A proline sits in a loop of our target, between a glycine and a phenylalanine. Its ring offers a surface to lean on, and the backbone around it offers hydrogen bonds. The target is a bacterial VOC family protein, and the binder is a nanobody.

Here is the target: MRSFHHMGLPTDERQPGEEYVAETKVYVTDPRAHRYKVEYLRYEPDTPVTGPVRDLPHIAYKVDDFETAMAEGKVLLGPFNPTPGLRVVFVEIDGAVVEFMEFERDSDLPWG

And here is the starting binder: EVQLVESGGGLVQAGGSLRLSCVASGIDISDDSMAWYRQPPGNERDWVATIEDDRLYYADSVKGRFTVSRDNAKNTLYLQMNSLEPEDTATYYCWDGDKFIWGQGTLVTVSS

Predicted complex (target, then binder):
Amino acid sequence: MRSFHHMGLPTDERQPGEEYVAETKVYVTDPRAHRYKVEYLRYEPDTPVTGPVRDLPHIAYKVDDFETAMAEGKVLLGPFNPTPGLRVVFVEIDGAVVEFMEFERDSDLPWG
Amino acid sequence: EVQLVESGGGLVQAGGSLRLSCVASGIDISDDSMAWYRQPPGNERDWVATIEDDRLYYADSVKGRFTVSRDNAKNTLYLQMNSLEPEDTATYYCWDGDKFIWGQGTLVTVSS
């Protein structure tokens, strides 16, 4: 089962409601507050995030078959845990950056 | 203060073996998703292997030849590389995915 979660969109413009994530040096918005589930990402120049994950939009899916999903393409970044109870991986599939998200509990996740 | 320092790289003939080490200081890696990446000369950084708890993930190109492991008592991540091929030539980087920290890299050169 795979359900759409959000689209990540890199931007140079400050966004209303952005919050800073120090580990990745990025200002991010909560896609739940956007009517089309867009997550804006405004990276600082010295972000440790590089390559397609930084440079391109990504489309994110909640999955219950994480290992199978991960194996469908070339791993770009991950797996890792951006917050407790959430495991993610970024994969290149047919030239697109796809994020697969595994939630420990549906009700705990925000961004859910 | 907080560092991941790789070692164990060098020159090796095709068919040979090397063991890479990544020693963490200033952080405890025992609960983190840890990974190896490599960057061949003039190319993009490629994912190699990840260890998360008891789960091990490998890129298709290294399955059966490389083994990732860690020793929590020594706060160290390892990559055992067997049956090395010239296309394994790269700078190998250690990554803590939960804290988003990269090591400095160690060069592996595999001669034919």
């Amino acid at each position: 089962m795979r359900s759409f979660h959000h689209m990540g969109l890199p931007t140079d413009e400050r966004q209303p409601g952005e919050e800073y994530v120090a580990e990745t040096k990025v200002y991010v918005t909560d896609p739940r507050a956007h009517r089309y589930k867009v997550e804006y990402l405004r990276y600082e120049p010295d972000t440790p995030v590089t390559g397609p994950v930084r440079d391109l939009p990504h489309i994110a899916y909640k999955v219950d078959d994480f290992e199978t999903a991960m194996a469908e393409g070339k791993v770009l970044l991950g797996p890792f845990n951006p917050t407790p109870g959430l495991r993610v991986v970024f994969v290149e599939i047919d030239g697109a950056v796809v994020e697969f998200m595994e939630f420990e509990r549906d009700s705990d996740l925000p961004w859910g | 203060e907080v560092q991941l320092v790789e070692s164990g790289g060098g020159l090796v003939q095709a068919g040979g073996s090397l063991r890479l080490s990544c020693v963490a200081s200033g952080i405890d890696i025992s609960d983190d998703s840890m990974a190896w990446y490599r960057q061949p000369p003039g190319n993009e950084r490629d994912w190699v292997a990840t260890i998360e708890d008891d789960r091990l993930y490998y890129a298709d190109s290294v399955k059966g030849r490389f083994t990732v492991s860690r020793d929590n008592a020594k706060n160290t991540l390892y990559l055992q590389m067997n049956s090395l091929e010239p296309e394994d030539t790269a700078t190998y980087y250690c990554w803590d995915g939960d804290k988003f920290i990269w090591g400095q890299g160690t060069l592996v050169t595999v001669s034919s």

Numbering runs sequentially along each chain, so our proline is the target's P79. Every structure and outcome here is a computed prediction, untested by experiment. Each design is compared with the parent sequence, the best one so far. The swapped residues are always the binder's, and the partners they touch are the target's.

We begin with E52L/R55Y/D98E/F100L. E52 forms a salt bridge with R87, R55 forms one with E67, and D98 hydrogen-bonds to the N81 backbone. F100 nestles among E23, T24, P48, V49, L77 and F80. If these swaps are made, the binder is predicted to bind far worse. Both bridges and the hydrogen bond go, and L100 reaches only E23 and T24. That hydrophobic loss may matter, but the swaps share the blame.

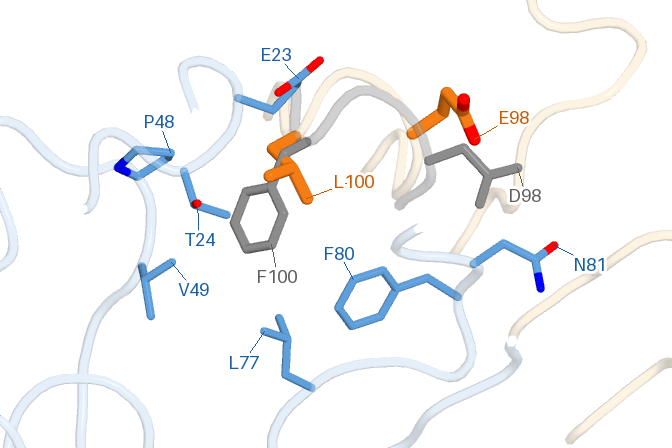
F100L and D98E near target E23, T24, P48, V49, L77, F80 and N81, with old side chains gray, new ones orange and target residues blue. Dashes in these pictures mark polar contacts in a single prediction; the text follows the consensus of the predictions, so the two can differ.

Next is R55K/D98R, again changing the partners of E67 and N81. Predicted binding after these swaps is stronger, and this becomes the parent sequence. K55 keeps the bridge, R98 grazes E23, and the binder's W47 gains a hydrogen bond to the G78 backbone. Trading a negative charge for a positive one near the acidic E23 may help.

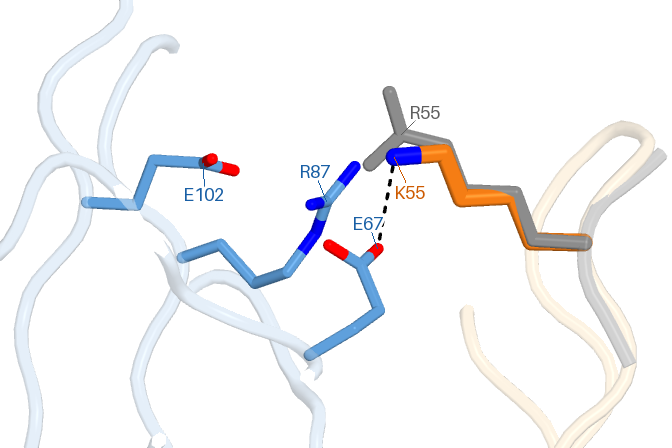
R55K with target E67, R87 and E102.

Now take S33I/Y57Q/K99L/F100Y. S33 hydrogen-bonds to the P79 backbone and touches F80. Y57 lies against E67, M70 and P79, K99 skims E23, and F100 occupies its mostly hydrophobic patch. The combination is predicted to be very unfavorable for binding. No reliable pose emerges, so we have no new contacts to interpret.

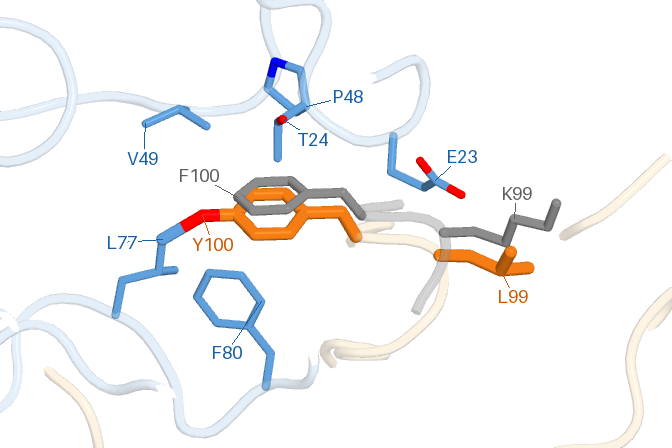
F100Y and K99L with target E23, T24, P48, V49, L77 and F80.

S33N/R98P replaces that same serine in CDR1 and the CDR3 arginine beside E23. In simulations of the complex, this variant binds far less favorably than the parent sequence. N33 bonds to N81 instead of P79, and the binder's W47 loses its bond to G78. Asparagine may be too long for serine's place, though proline could also strain CDR3.

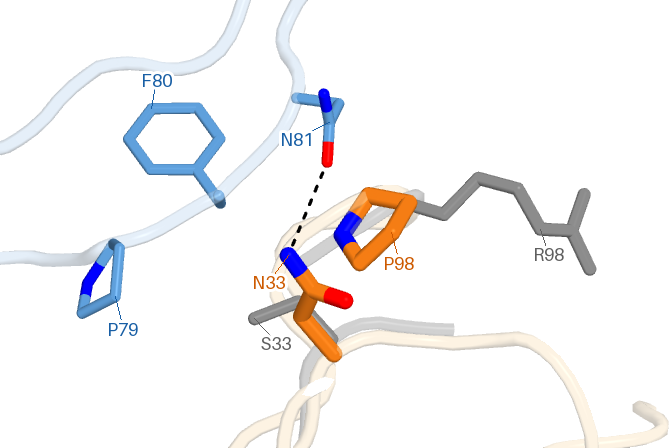
S33N and R98P with target P79, F80 and N81.

E52L/L56A changes the glutamate paired with R87 and a leucine with no lasting contact. Once these swaps are introduced, the modelled interaction strengthens, and we carry them forward. L52 lies against P79 and R87, while the binder's T50 settles onto G78 and its K99 pairs with E23. Covering the proline ring is plausibly worth more than an exposed salt bridge. E52L also appeared in our first design, so a losing combination need not condemn each member.

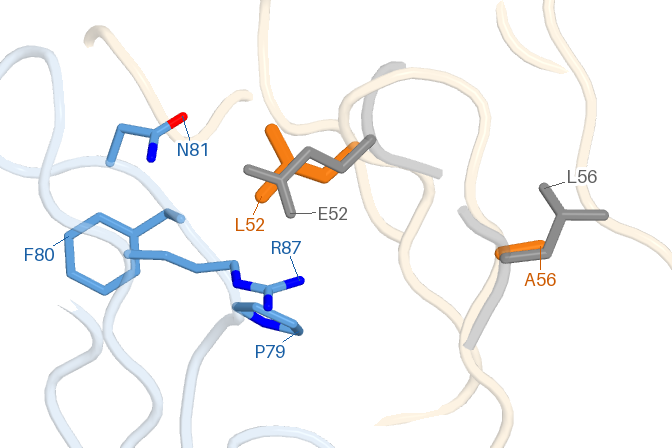
E52L and L56A with target P79, F80, N81 and R87.

L52M/F100A changes that new leucine and the phenylalanine on P48, V49, L77 and F80. With these swaps, the binder is expected to bind worse. M52 extends to F80 and N81, but A100 hardly reaches its neighbors. Alanine probably leaves too much of the patch uncovered.

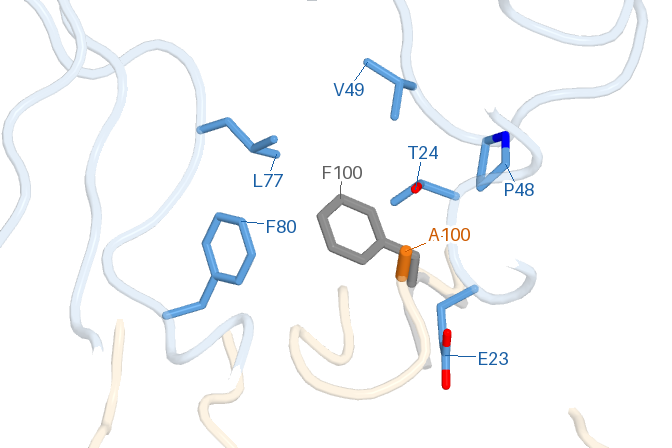
F100A with target E23, T24, P48, V49, L77 and F80.

Consider T50N/L52E/Y57Q/R98N. T50 hydrogen-bonds to the G78 backbone, and Y57 to E67 and R87. Both join L52 on P79, while R98 lies near E23. Computed binding afterward is much weaker. E52 restores the bridge to R87, but N50 lacks the backbone bond and Q57 touches only M70. Stripping the cover from the proline is a likely cost.

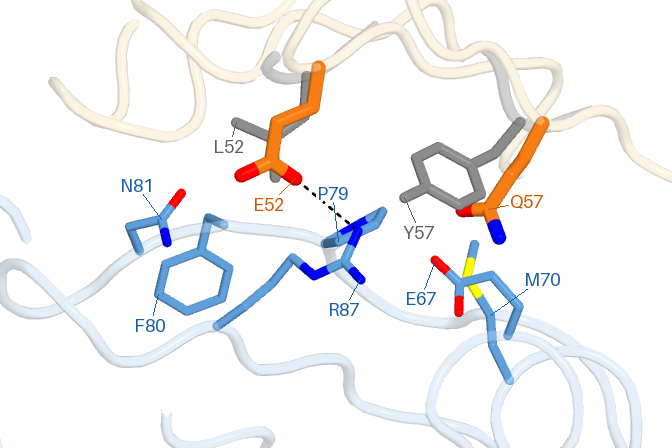
Y57Q and L52E with target E67, M70, P79, F80, N81 and R87.

L52Y/Y57F alters two CDR2 residues that meet P79 and R87. The pair is roughly neutral for predicted binding, so the parent sequence stays. Y52 spreads onto F80 and bonds to N81. F57 loses the hydrogen bonds but still rests on E67, M70 and P79. The ring seems to matter more than its hydroxyl, although Y52 could be compensating.

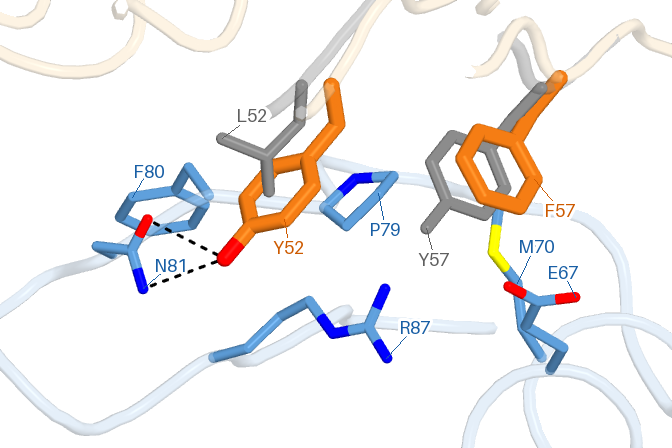
Y57F and L52Y with target E67, M70, P79, F80, N81 and R87.

In S33V/G97F, we change the serine bonded to P79 and a glycine that just brushes F80. In simulations, this variant binds much less favorably. F97 gains L77, G78 and F80, but the binder's W95 comes away from G78 and F80, and valine cannot make serine's hydrogen bond. The new ring appears largely to displace existing contacts.

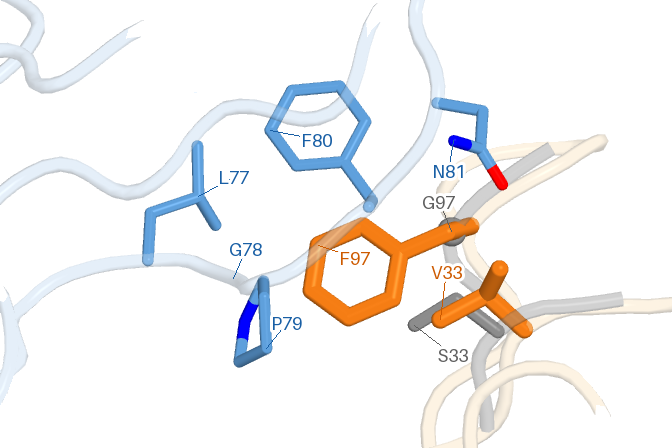
S33V and G97F with target L77, G78, P79, F80 and N81.

S33T/T50D changes the hydroxyl side chains that bond to the backbone at P79 and G78. Once it is introduced, the predicted interaction weakens sharply. T33 still touches F80 and D50 still touches P79, but both bonds vanish. Threonine retains a hydroxyl, so exact placement probably counts, and aspartate's charge may be costly to bury.

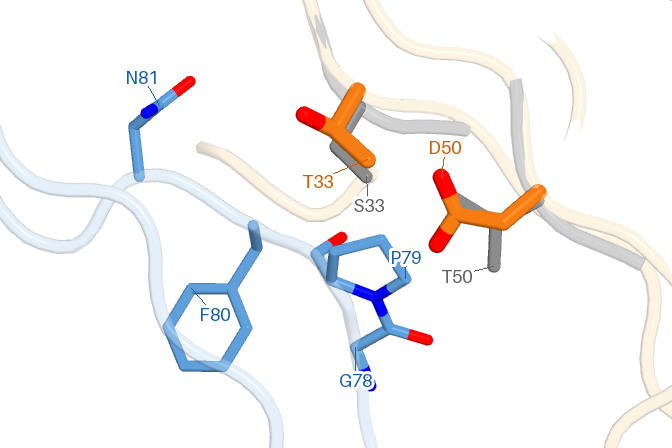
S33T and T50D with target G78, P79, F80 and N81.

Then comes L52F/G97S/R98K/K99E. L52 covers P79 and R87, G97 and R98 make glancing contacts, and K99 pairs with E23. If these swaps are made, the binder is predicted to bind about equally well, and we keep the parent sequence. F52 and S97 press on F80, while the bridge to E23 disappears. That bridge looks dispensable, or else the added packing offsets it.

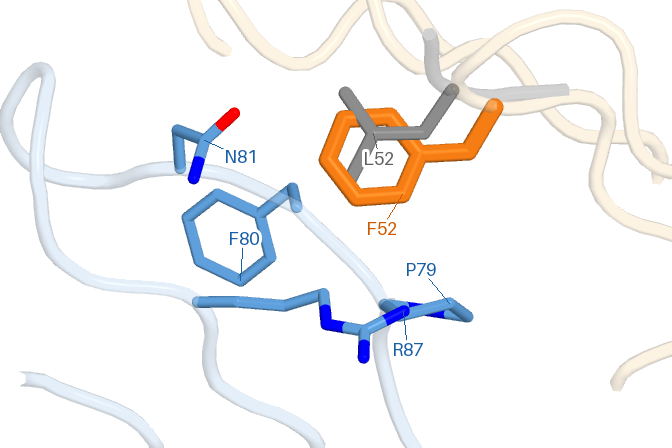
L52F with target P79, F80, N81 and R87.

Y57A/R98Q replaces the tyrosine spanning E67, M70 and P79, and the arginine near E23. Modelled binding after these swaps is weaker. Q98 remains peripheral, and A57 scarcely reaches M70. The missing ring is the likelier cause.

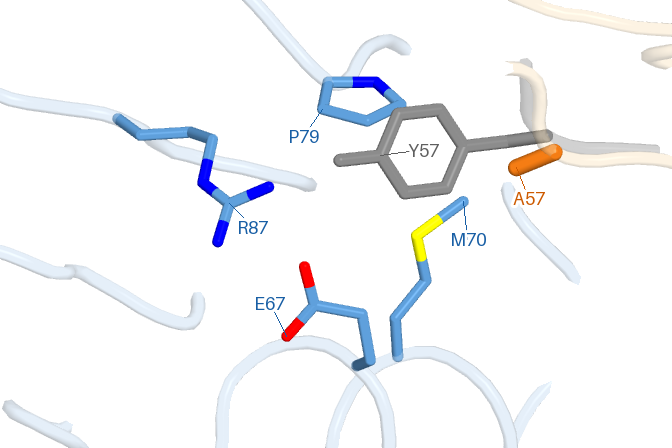
Y57A with target E67, M70, P79 and R87.

S33G/Y57G removes two side chains that both contact P79. This is computed to be highly unfavorable for binding. Neither glycine holds a contact, and the added backbone flexibility may compound the loss.

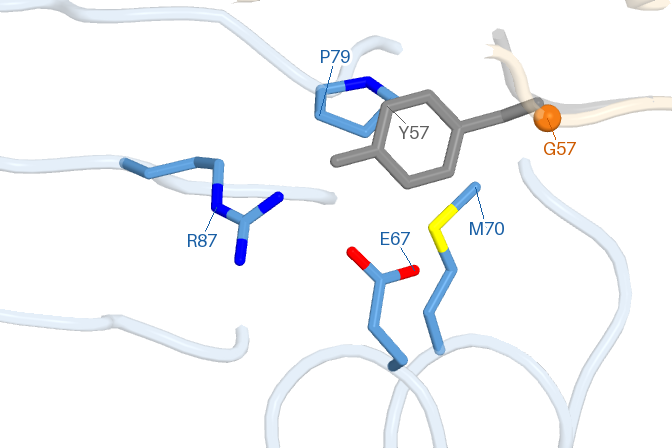
Y57G with target E67, M70, P79 and R87.

With T50I/W95L/G97R/F100M, we change the threonine bonded to G78, the tryptophan over L77, G78 and F80, the glycine beside F80 and the phenylalanine in the patch. In simulations, this variant binds far less favorably. Its placement is too uncertain to tell us which swap is responsible.

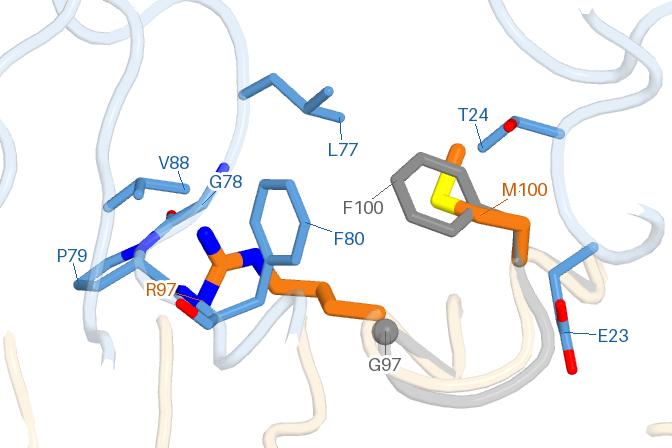
F100M and G97R, laid onto the earlier design's pose, with target E23, T24, L77, G78, P79, F80 and V88.

Y57W/F100I changes the rings lying on M70 and P79 and on P48 and L77. Once these swaps are introduced, the predicted interaction persists about unaltered, so neither is kept. W57 preserves the packing and the bond to E67. I100 holds P48 and F80 but gives up V49 and L77. Another large aromatic seems acceptable at 57, and in this pairing isoleucine suffices at 100.

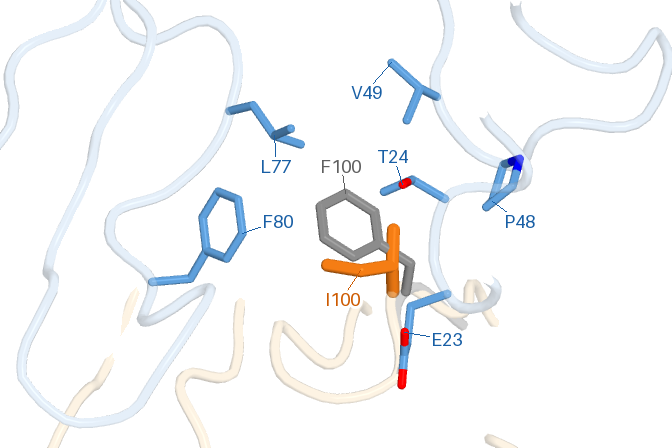
F100I with target E23, T24, P48, V49, L77 and F80.

Now for D54G/K55R/Y57D/G97A. D54 has no stable partner, K55 sits near the like-charged R87, Y57 spans E67, M70 and P79, and G97 skims F80. With these swaps, the binder is expected to bind far worse. R55 bridges to E67 and A97 meets F80, but D57 retains only M70. We have lost the ring and put an acid near the acidic E67, and both probably hurt.

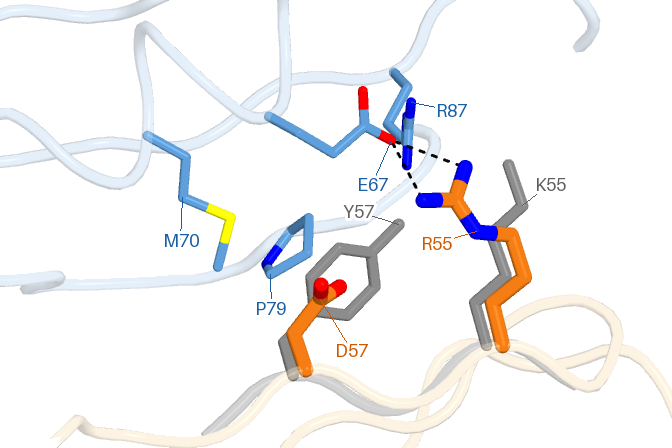
Y57D and K55R with target E67, M70, P79 and R87.

L52F/Y57K returns to the leucine and tyrosine that share P79. Predicted binding afterward is weaker. K57 touches only M70, with no bridge to E67. F52 reaches over to E67 and M70, while the binder's W47 and T50 lose contacts with G78. A ring at 52 apparently cannot stand in for one at 57.

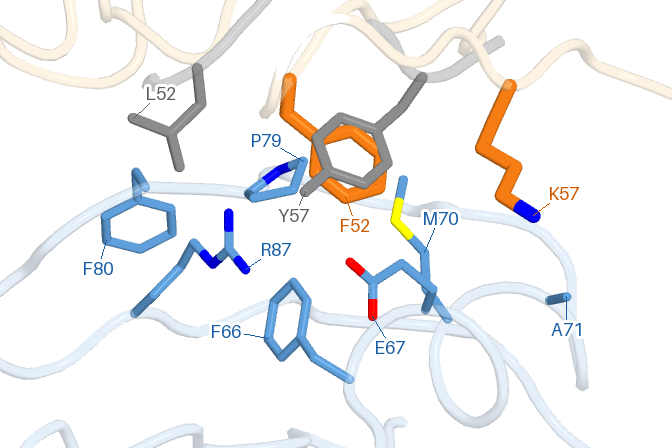
L52F and Y57K with target F66, E67, M70, A71, P79, F80 and R87.

S30G/D53E/D54G/W95F changes three residues without steady contacts and the tryptophan over L77, G78 and F80. The set is predicted to be favorable for binding, and it becomes the parent sequence. F95 keeps only L77, E53 brushes N81, and the binder's W102 now leans on P48. These contacts do not clearly explain the gain, and we cannot credit any one swap.

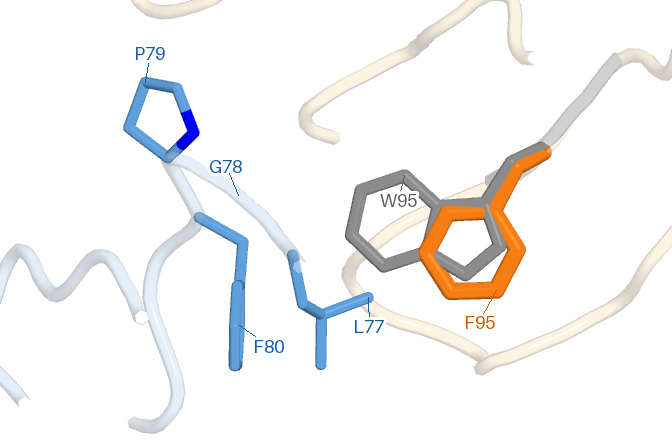
W95F with target L77, G78, P79 and F80.

That design is our best overall, with a confidently modelled interface and predicted binding far better than at the start. It carries S30G/E52L/D53E/D54G/R55K/L56A/W95F/D98R.

Its sequence is: EVQLVESGGGLVQAGGSLRLSCVASGIDIGDDSMAWYRQPPGNERDWVATILEGKAYYADSVKGRFTVSRDNAKNTLYLQMNSLEPEDTATYYCFDGRKFIWGQGTLVTVSS

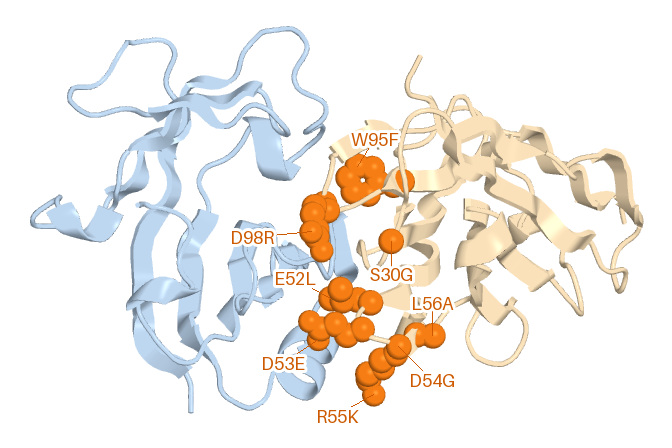
The whole final complex, with the target pale blue, the binder pale orange and side chains that differ from the start as orange spheres.

So what does this target want? The predictions favor a binder that grips the backbone at the target's G78 and P79 and covers the hydrophobic surface around it. That means keeping S33 and T50, whose replacements always fare badly, though never tested alone. It means a large aromatic at binder position 57, and leucine at 52, where aromatics can also be tolerated. On the CDR3 side, the predictions favor phenylalanine at 95 against the target's L77, and a bulky hydrophobe at 100, with phenylalanine covering the patch most fully.

The binder's framework stays in place throughout as a sequence, with Y37 and W47 ending up bonded to the target's G78, D46 paired with K74, and W102 on P48. Charges at binder positions 98 and 99 look more negotiable. The predictions argue against small or nonaromatic polar residues at 57, alanine at 100, and giving up backbone bonds or hydrophobic cover to gain a salt bridge.